# Fitting a helical minibinder to a bacterial GAF domain

The binder covers a patch of β-strands and loops on a GAF domain-containing protein from an Actinomycetes bacterium. Valines and leucines make up much of this surface, with charged residues along its edges and the start of a helix at one side. The binder, 63 residues long, lays its first and third helices across it.

Target sequence: MAGEQVERAAAALEQEQTVSGLLTTACRELVEAFDAGACVVSRVVGDLLVLLAEFSREERPAGLGHEYLISDYPLTAETIAVGEPRAVSLLDESPEPMEAALLRSFGFESLLMVCLPSGESCWGLVEIYANGKAFDEEQGAVAGEIAALTGRRLERIEAS

Starting binder: MKKELYREFREFVRKFFRELEKGEKDIAWDNLYKFYKKFSGSDEEGDKEFASELFRILWLFLR

Predicted starting complex, target first:
Amino acid sequence: MAGEQVERAAAALEQEQTVSGLLTTACRELVEAFDAGACVVSRVVGDLLVLLAEFSREERPAGLGHEYLISDYPLTAETIAVGEPRAVSLLDESPEPMEAALLRSFGFESLLMVCLPSGESCWGLVEIYANGKAFDEEQGAVAGEIAALTGRRLERIEAS
Amino acid sequence: MKKELYREFREFVRKFFRELEKGEKDIAWDNLYKFYKKFSGSDEEGDKEFASELFRILWLFLR
């Protein structure tokens, strides 16, 4: 099951020839793998998340990357600094208040964050949003594998 | 914290992707170059670094 999700994503990512297509495909593959609501990829530049790609199951206004200062979100900052997956949900007993407020503002219940490595351990941040479920450690590991595949493909596209 | 600078960067990036969404790559390129040029001459070392990182990543979407 997990290996099939990673293999499916790898095949789709390998077909992409542009950065835009690559990052959007990574988002789509993650949304489909987890039956999630949306996924975004942002470049980490100092204290700013620069939204580069977005895929949502339902039509919604663009701009999930607007207004993010990393230092305002402790769990997000920790994810970027450590490079390990982090999950938070409104379903948790005591969710981190700032990410919880973020979830409410976007109309989602759960967030999984993983780093997208590309020359750096956390070149970018992948954010996966869902309702009706929380993310577990295995999903964090699968998302990390797909992000790493995406980062390696990105490096090849940049080099060409 | 350079909140005003971050606001300016965020507004520019939103505009850039809006232009790409409309298929206006020439306009997006012109605006990216002008934005980069505005900050590349800055005496503030951090401004140049942010502008360079933004230029590098956004350029990939124009290729």
């Amino acid at each position: 099951m997990a290996g099939e999700q990673v293999e499916r994503a790898a095949a789709a990512l390998e077909q992409e020839q542009t950065v835009s297509g690559l990052l959007t495909t990574a988002c789509r593959e993650l949304v489909e793998a987890f039956d999630a609501g949306a996924c975004v990829v942002s470049r980490v530049v100092g204290d700013l998340l620069v939204l580069l790609a977005e895929f949502s199951r339902e039509e919604r206004p663009a701009g999930l990357g607007h207004e993010y200062l990393i230092s305002d979100y402790p769990l997000t900052a920790e994810t970027i600094a450590v490079g390990e997956p982090r999950a938070v949900s409104l379903l948790d007993e005591s969710p981190e208040p700032m990410e919880a407020a973020l979830l409410r503002s976007f109309g989602f219940e759960s967030l999984l964050m993983v780093c997208l490595p590309s020359g750096e351990s956390c070149w970018g941040l992948v954010e996966i949003y869902a309702n009706g479920k929380a993310f577990d450690e295995e999903q964090g590991a699968v998302a990390g594998e797909i992000a790493a595949l995406t980062g390696r493909r990105l490096e090849r596209i940049e080099a060409s | 914290m350079k909140k005003e600078l971050y606001r300016e960067f965020r507004e520019f990036v939103r505009k850039f992707f809006r232009e790409l969404e409309k298929g206006e790559k020439d306009i997006a390129w012109d605006n990216l170059y002008k934005f980069y040029k505005k900050f590349s001459g800055s005496d503030e070392e951090g401004d140049k670094e942010f502008a360079s990182e933004l230029f590098r990543i956004l350029w990939l979407f124009l290729r």

Every structure and binding outcome here is computed from a model, not measured. Each variant is made from the working design, the best so far, and compared with it. Mutated residues always belong to the binder, and the residues they touch belong to the target.

Variant 1. The mutations are R10S, R14H, L54A and R63H. In helix 1, Arg10 rests on the target's Leu48 and Glu67, and Arg14 on His66. Leu54 in helix 3 grazes Val50, and the terminal Arg63 hydrogen-bonds to the backbone of Ile157. Predicted affinity is far lower, and no reliable pose emerges. Removing three arginines may cost both reach and attraction to an acidic target.

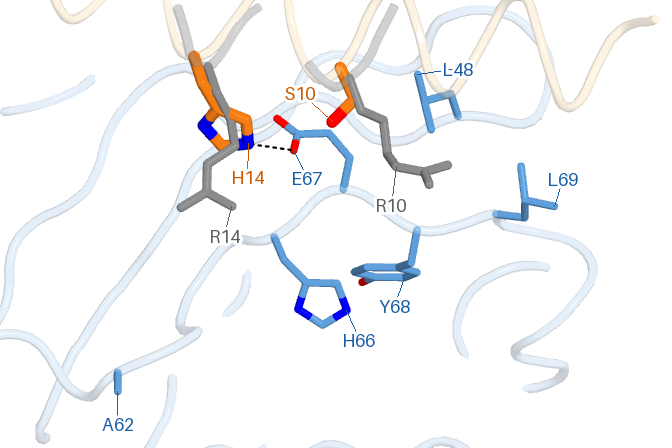
R10S and R14H near the target's Leu48, His66 and Glu67, with old side chains gray, new ones orange and target residues blue. Dashes in these pictures mark polar contacts in a single prediction; some don't hold up in repeat predictions, and the text doesn't count them.

Variant 2. Y6N, F17V and F50L replace aromatic residues that lie against the target: Tyr6 on Asp47 and Leu69, Phe17 on Leu52, and Phe50 on Val45 and Gly46. This variant is expected to be a much weaker binder, and its placement is uncertain. Shrinking all three side chains together probably leaves too little nonpolar contact.

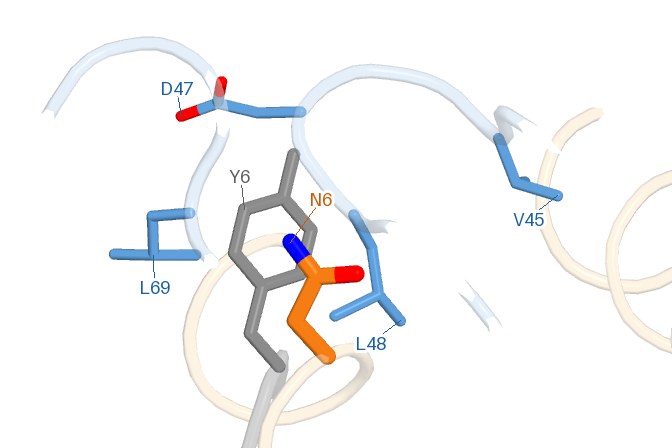
Y6N, overlaid on the working design's pose, near the target's Asp47 and Leu69.

Variant 3. Here V13L and I57E join R14H and R63S. Val13 sits on the target's Val50 and Ile57 on Leu52 and Trp123, while the arginines meet His66 and Ile157. The combination underperforms badly in silico, with no dependable pose. Glu57 is a plausible culprit, since burying a charge against leucine and tryptophan is costly, but it is not tested alone.

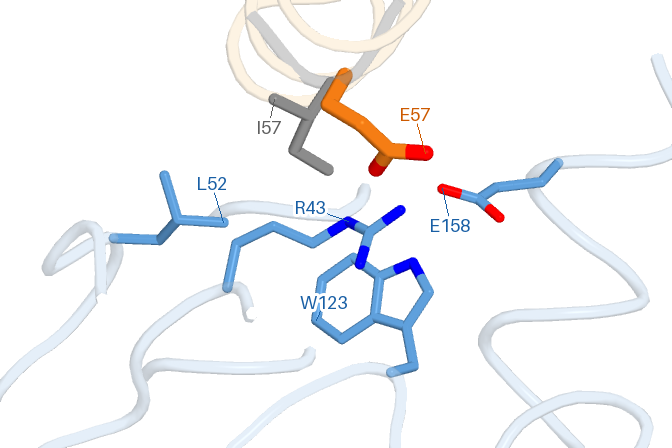
I57E beside the target's Arg43, Leu52 and Trp123.

Variant 4. M1L changes a terminal residue with no steady contact, Y6K replaces the ring on the target's Asp47 and Leu69, and V13L enlarges the side chain on Val50. Predicted affinity is about the same, so the starting design stays. Leu13 keeps Val50 and reaches Gly65, while Leu1 and Lys6 make no lasting contact. The binder's Phe17 also gains Gly65, but its Phe9 and Arg10 leave Leu48. Gains and losses may cancel.

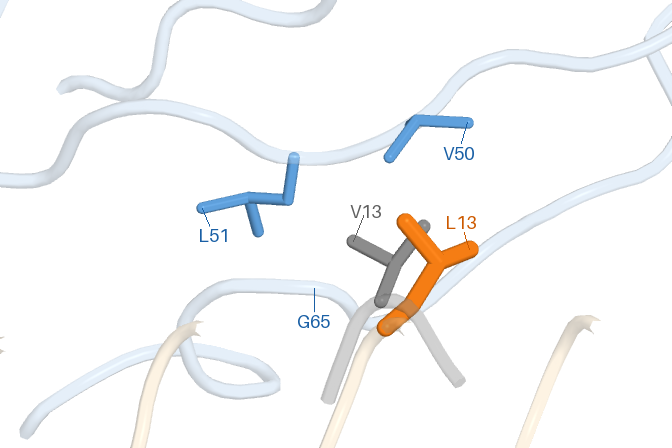
V13L with the target's Val50, Leu51 and Gly65.

Variant 5. Y6N and F50L return, now with F9A and L60Y. Besides the rings on the target's Leu69 and Val45, this alters Phe9, which touches Leu48, and Leu60, which touches Val19 and Glu158. A far weaker binder is predicted, with no trustworthy pose. Three aromatic contacts are stripped away at once, and tyrosine may be too bulky at position 60.

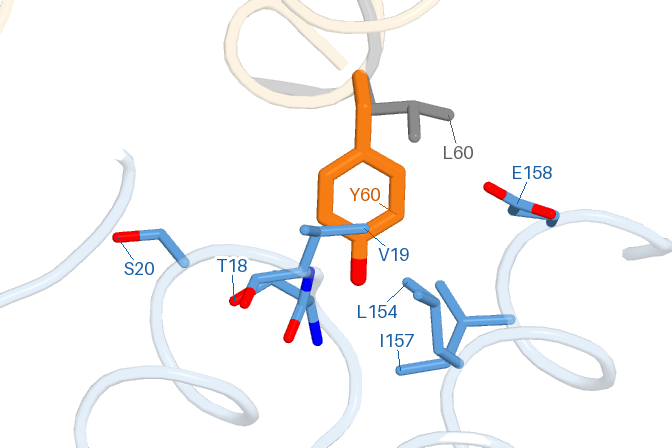
L60Y, overlaid on the working design's pose, near the target's Val19, Ser20 and Glu158.

Variant 6. M1Y changes the free terminus, R10Y the arginine on the target's Leu48 and Glu67, and F61Q the helix 3 ring on Val19, Ser20 and Leu52. Predicted affinity falls sharply, and the model cannot place the binder with confidence. Tyrosine lacks a charge to complement Glu67, and glutamine is a poor match for nonpolar neighbors; either could contribute.

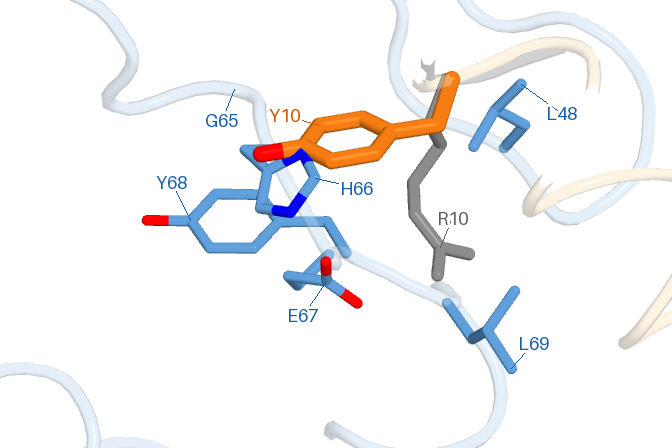
R10Y, overlaid on the working design's pose, near the target's Leu48, Glu67 and Leu69.

Variant 7. Y6L, R10F, F61L and R63Y alter both ends of the interface. Tyr6 and Arg10 cover the target's Asp47, Leu48, Glu67 and Leu69, while Phe61 lies by Val19 and Leu52 and Arg63 by Ile157. In silico, the variant underperforms by a wide margin and finds no convincing pose. Nonpolar replacements seem insufficient where the target mixes leucines with acidic residues.

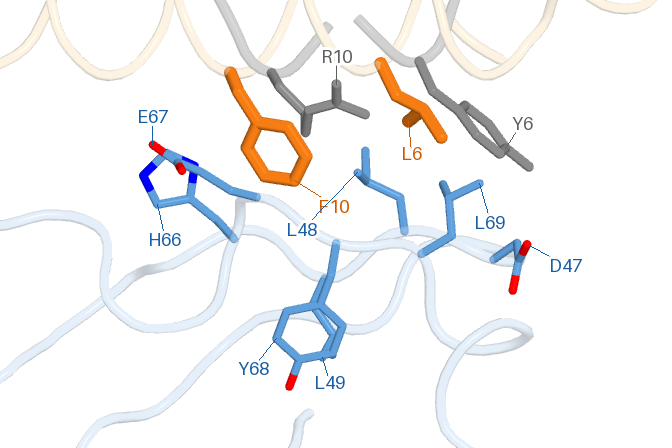
R10F and Y6L beside the target's Asp47, Leu48, Glu67 and Leu69.

Variant 8. F50I, I57A and L60I all lie in helix 3, where the old residues touch the target's Val45 and Gly46, Leu52 and Trp123, and Val19 and Glu158, respectively. Predicted affinity is higher, and this becomes the working design. Ile50 only brushes Val45, Ala57 meets Arg43, and Ile60 keeps Val19. The binder's Glu53 loses its salt bridge to Arg43, but its Arg10 gains Leu69, and its Val13 and Arg14 gain Glu67. A slimmer helix 3 may let helix 1 seat better, though no single mutation can be credited.

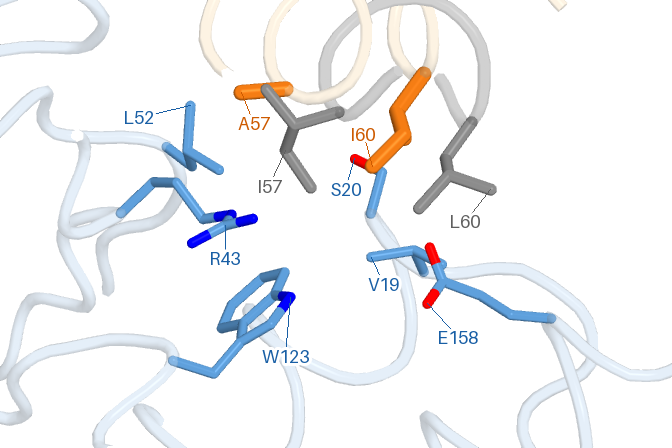
I57A and L60I among the target's Val19, Arg43, Leu52 and Trp123.

Variant 9. The next set is F9E, R14E, F17Q and E53A. Arg14 now forms a salt bridge with the target's Glu67, and Phe17 covers Leu64 and Gly65. Phe9 lightly touches Leu48, and Glu53 skims Val44 through Gly46. The result is expected to bind much more weakly, and its pose is unresolved. Glu14 would face a like charge, and both rings give way to polar groups, so several causes are plausible.

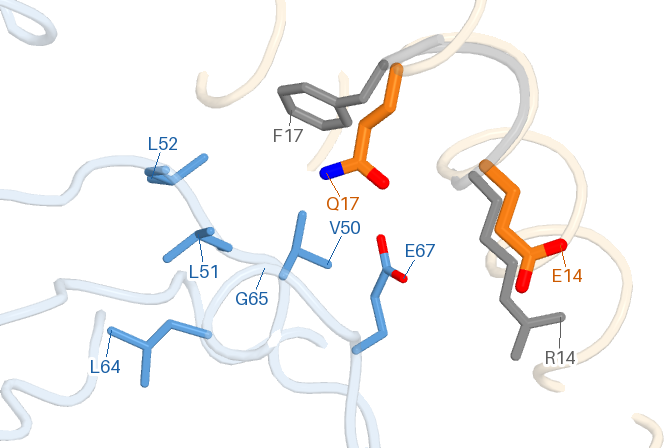
F17Q and R14E near the target's Leu64, Gly65 and Glu67.

Variant 10. Y36K changes a helix 2 residue with no steady contact, and E53T replaces the glutamate skimming the target's Val44, Val45 and Gly46. The pair strongly outperforms the working design in silico and is carried forward. Thr53 settles on Val45, as does the binder's Ile50, while its Ala57 gains Leu52 and its Ile60 gains Ser20. Threonine's short branched side chain probably suits valine better than a carboxylate does. Lys36 stays off the interface, but an indirect contribution remains possible.

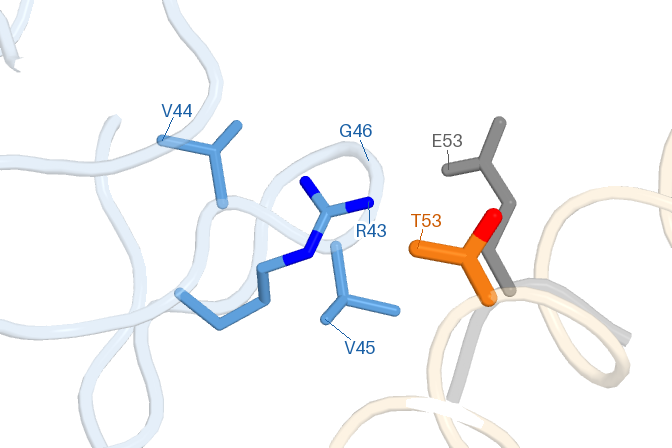
E53T beside the target's Arg43, Val44, Val45 and Gly46.

Variant 11. F17T, I50M, I60M and F61Y replace the side chains on the target's Leu64 and Gly65, Val45, Val19 and Ser20, and Leu52, respectively. Predicted affinity is much lower. Thr17 shifts to His66, Met50 only grazes Val45 and Gly46, Met60 trades Ser20 for Glu158, and Tyr61 stays on Leu52. The binder's Leu54 and Ala57 also lose Val45 and Leu52. Flexible methionines and a missing ring at position 17 may loosen the fit.

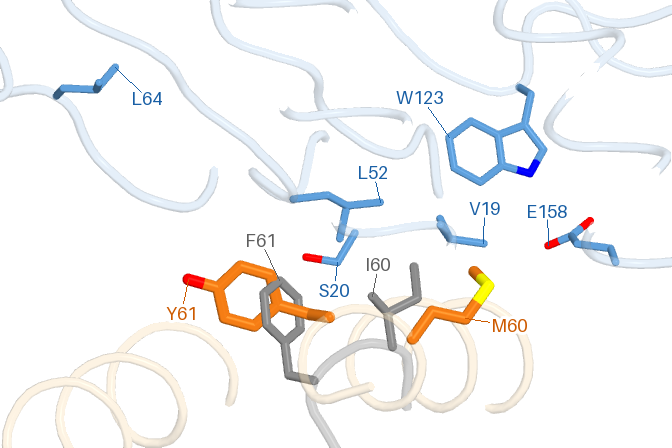
I60M and F61Y near the target's Val19, Ser20, Leu52 and Glu158.

Variant 12. F17M replaces the ring on the target's Leu64 and Gly65, and I60L restores the original leucine where isoleucine touches Val19 and Ser20. The expectation is a far weaker binder, without a well-defined pose. Both mutations preserve nonpolar character, so shape probably matters. Leucine was compatible with the starting pose, which casts some suspicion on the lost ring.

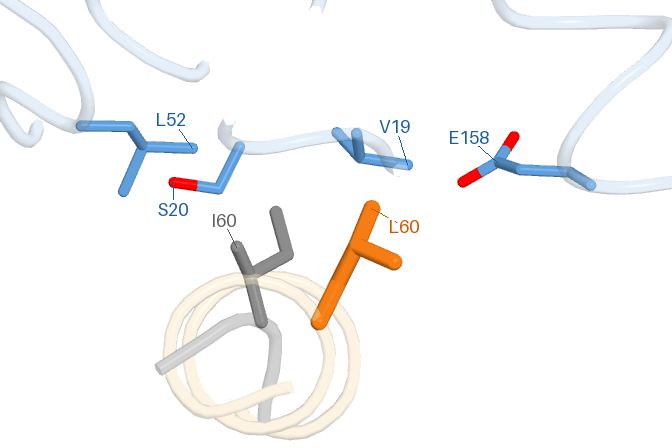
I60L, overlaid on the working design's pose, near the target's Val19, Ser20 and Leu52.

Variant 13. D26E in helix 2 and D47I and K48R in helix 3 change binder residues that have no steady contact with the target. Predicted affinity is essentially unchanged, and the mutations are not kept. The new side chains also stay clear of the target, which likely explains the indifference.

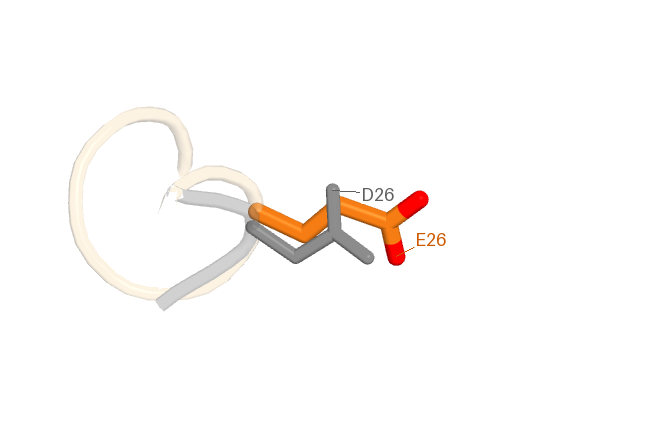
D26E, with no target residue close enough to draw.

Variant 14. Y6L, R10H, R14N and I60Y come next. Tyr6 now lies on the target's Gly46, Asp47, Leu48 and Leu69 and hydrogen-bonds to the Asp47 backbone. Arg10 and Arg14 form salt bridges with Glu67, and Ile60 touches Val19 and Ser20. This set underperforms severely in silico, leaving the pose in doubt. Leucine cannot supply the tyrosine's hydroxyl, and neither histidine nor asparagine is likely to reproduce the charge pairing.

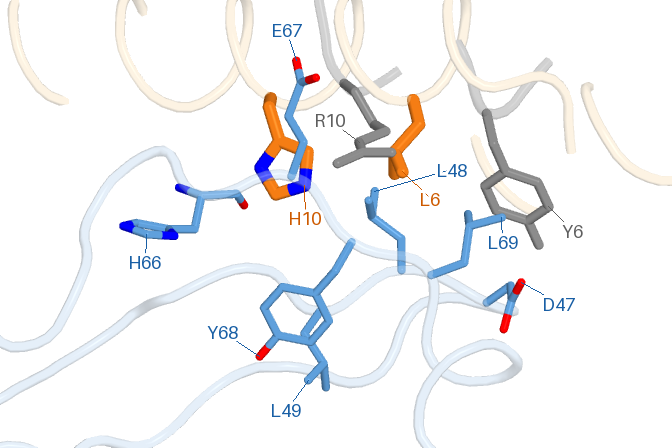
Y6L and R10H near the target's Asp47, Leu48, Glu67 and Leu69.

Variant 15. K48R, R56D, W59N and L62F all fall in helix 3. Arg56 lies near the like-charged Arg43 of the target, and the others make no steady contact. A stronger binder is predicted, and it becomes the working design. None of the new residues holds a contact, although the binder's Ile60 takes over Leu52 from its Ala57. Relief of repulsion with Arg43 is a reasonable explanation, but R56D is not isolated.

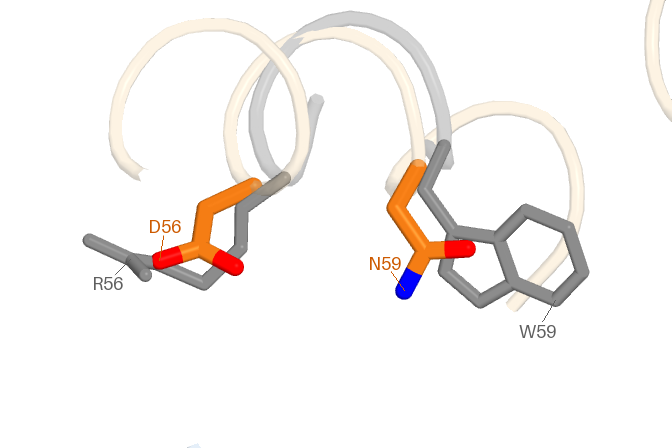
R56D and W59N, with no target residue close enough to draw.

Variant 16. E11K, E24K and G41K put lysines in helix 1, the following loop and helix 2, all at sites without steady target contact. Predicted affinity drops steeply. The lysines do not engage the target, yet the binder's Arg10 loses Leu48 and Leu69 and its Val13 loses Val50, while its Phe9 gains Val50 and its Leu54 gains Leu48. The contacts do not explain why distant mutations cause this shift.

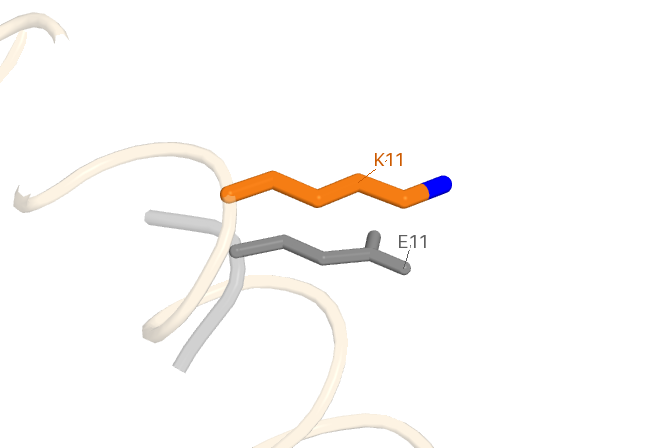
E11K, with no target residue close enough to draw.

The best design overall is variant 15, which carries Y36K, K48R, F50I, E53T, R56D, I57A, W59N, L60I and L62F. It has a confidently modeled interface and far higher predicted affinity than the starting binder.

Final binder: MKKELYREFREFVRKFFRELEKGEKDIAWDNLYKFKKKFSGSDEEGDREIASTLFDALNIFFR

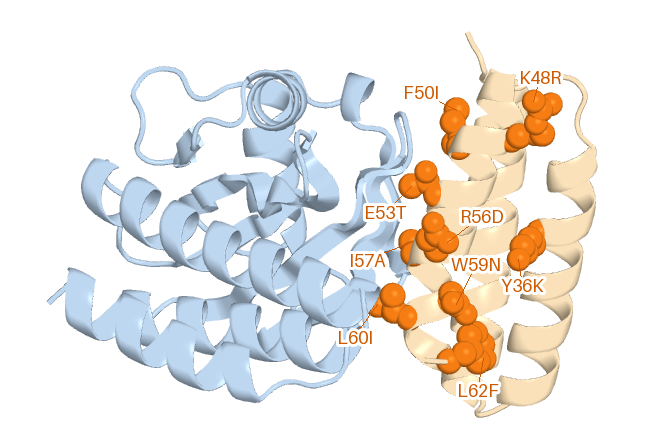
The final complex, with the target pale blue, the binder pale orange and side chains that differ from the start shown as orange spheres.

On helix 1, the predictions favor arginines at binder positions 10 and 14 to pair with the target's Glu67, a phenylalanine at 17 over Leu64 and Gly65, and an aliphatic residue at 13 on Val50. The binder's Tyr6 fits the target's Gly46 to Leu48 stretch and Leu69, although one early variant lost it without net cost.

On helix 3, they favor compact side chains: Ile50, Thr53 and Leu54 around the target's Val45, Ala57 against its Arg43, and Ile60 on its Val19, Ser20 and Leu52. The binder's Phe61 adds an aromatic ring on Leu52.

The predictions argue against positive charge close to the target's Arg43, negative charge facing its Glu67, charged or bulky replacements at binder positions 57 and 60, and adding several lysines outside the interface. Because every variant combines mutations, these preferences are better supported as a pattern than at any single position.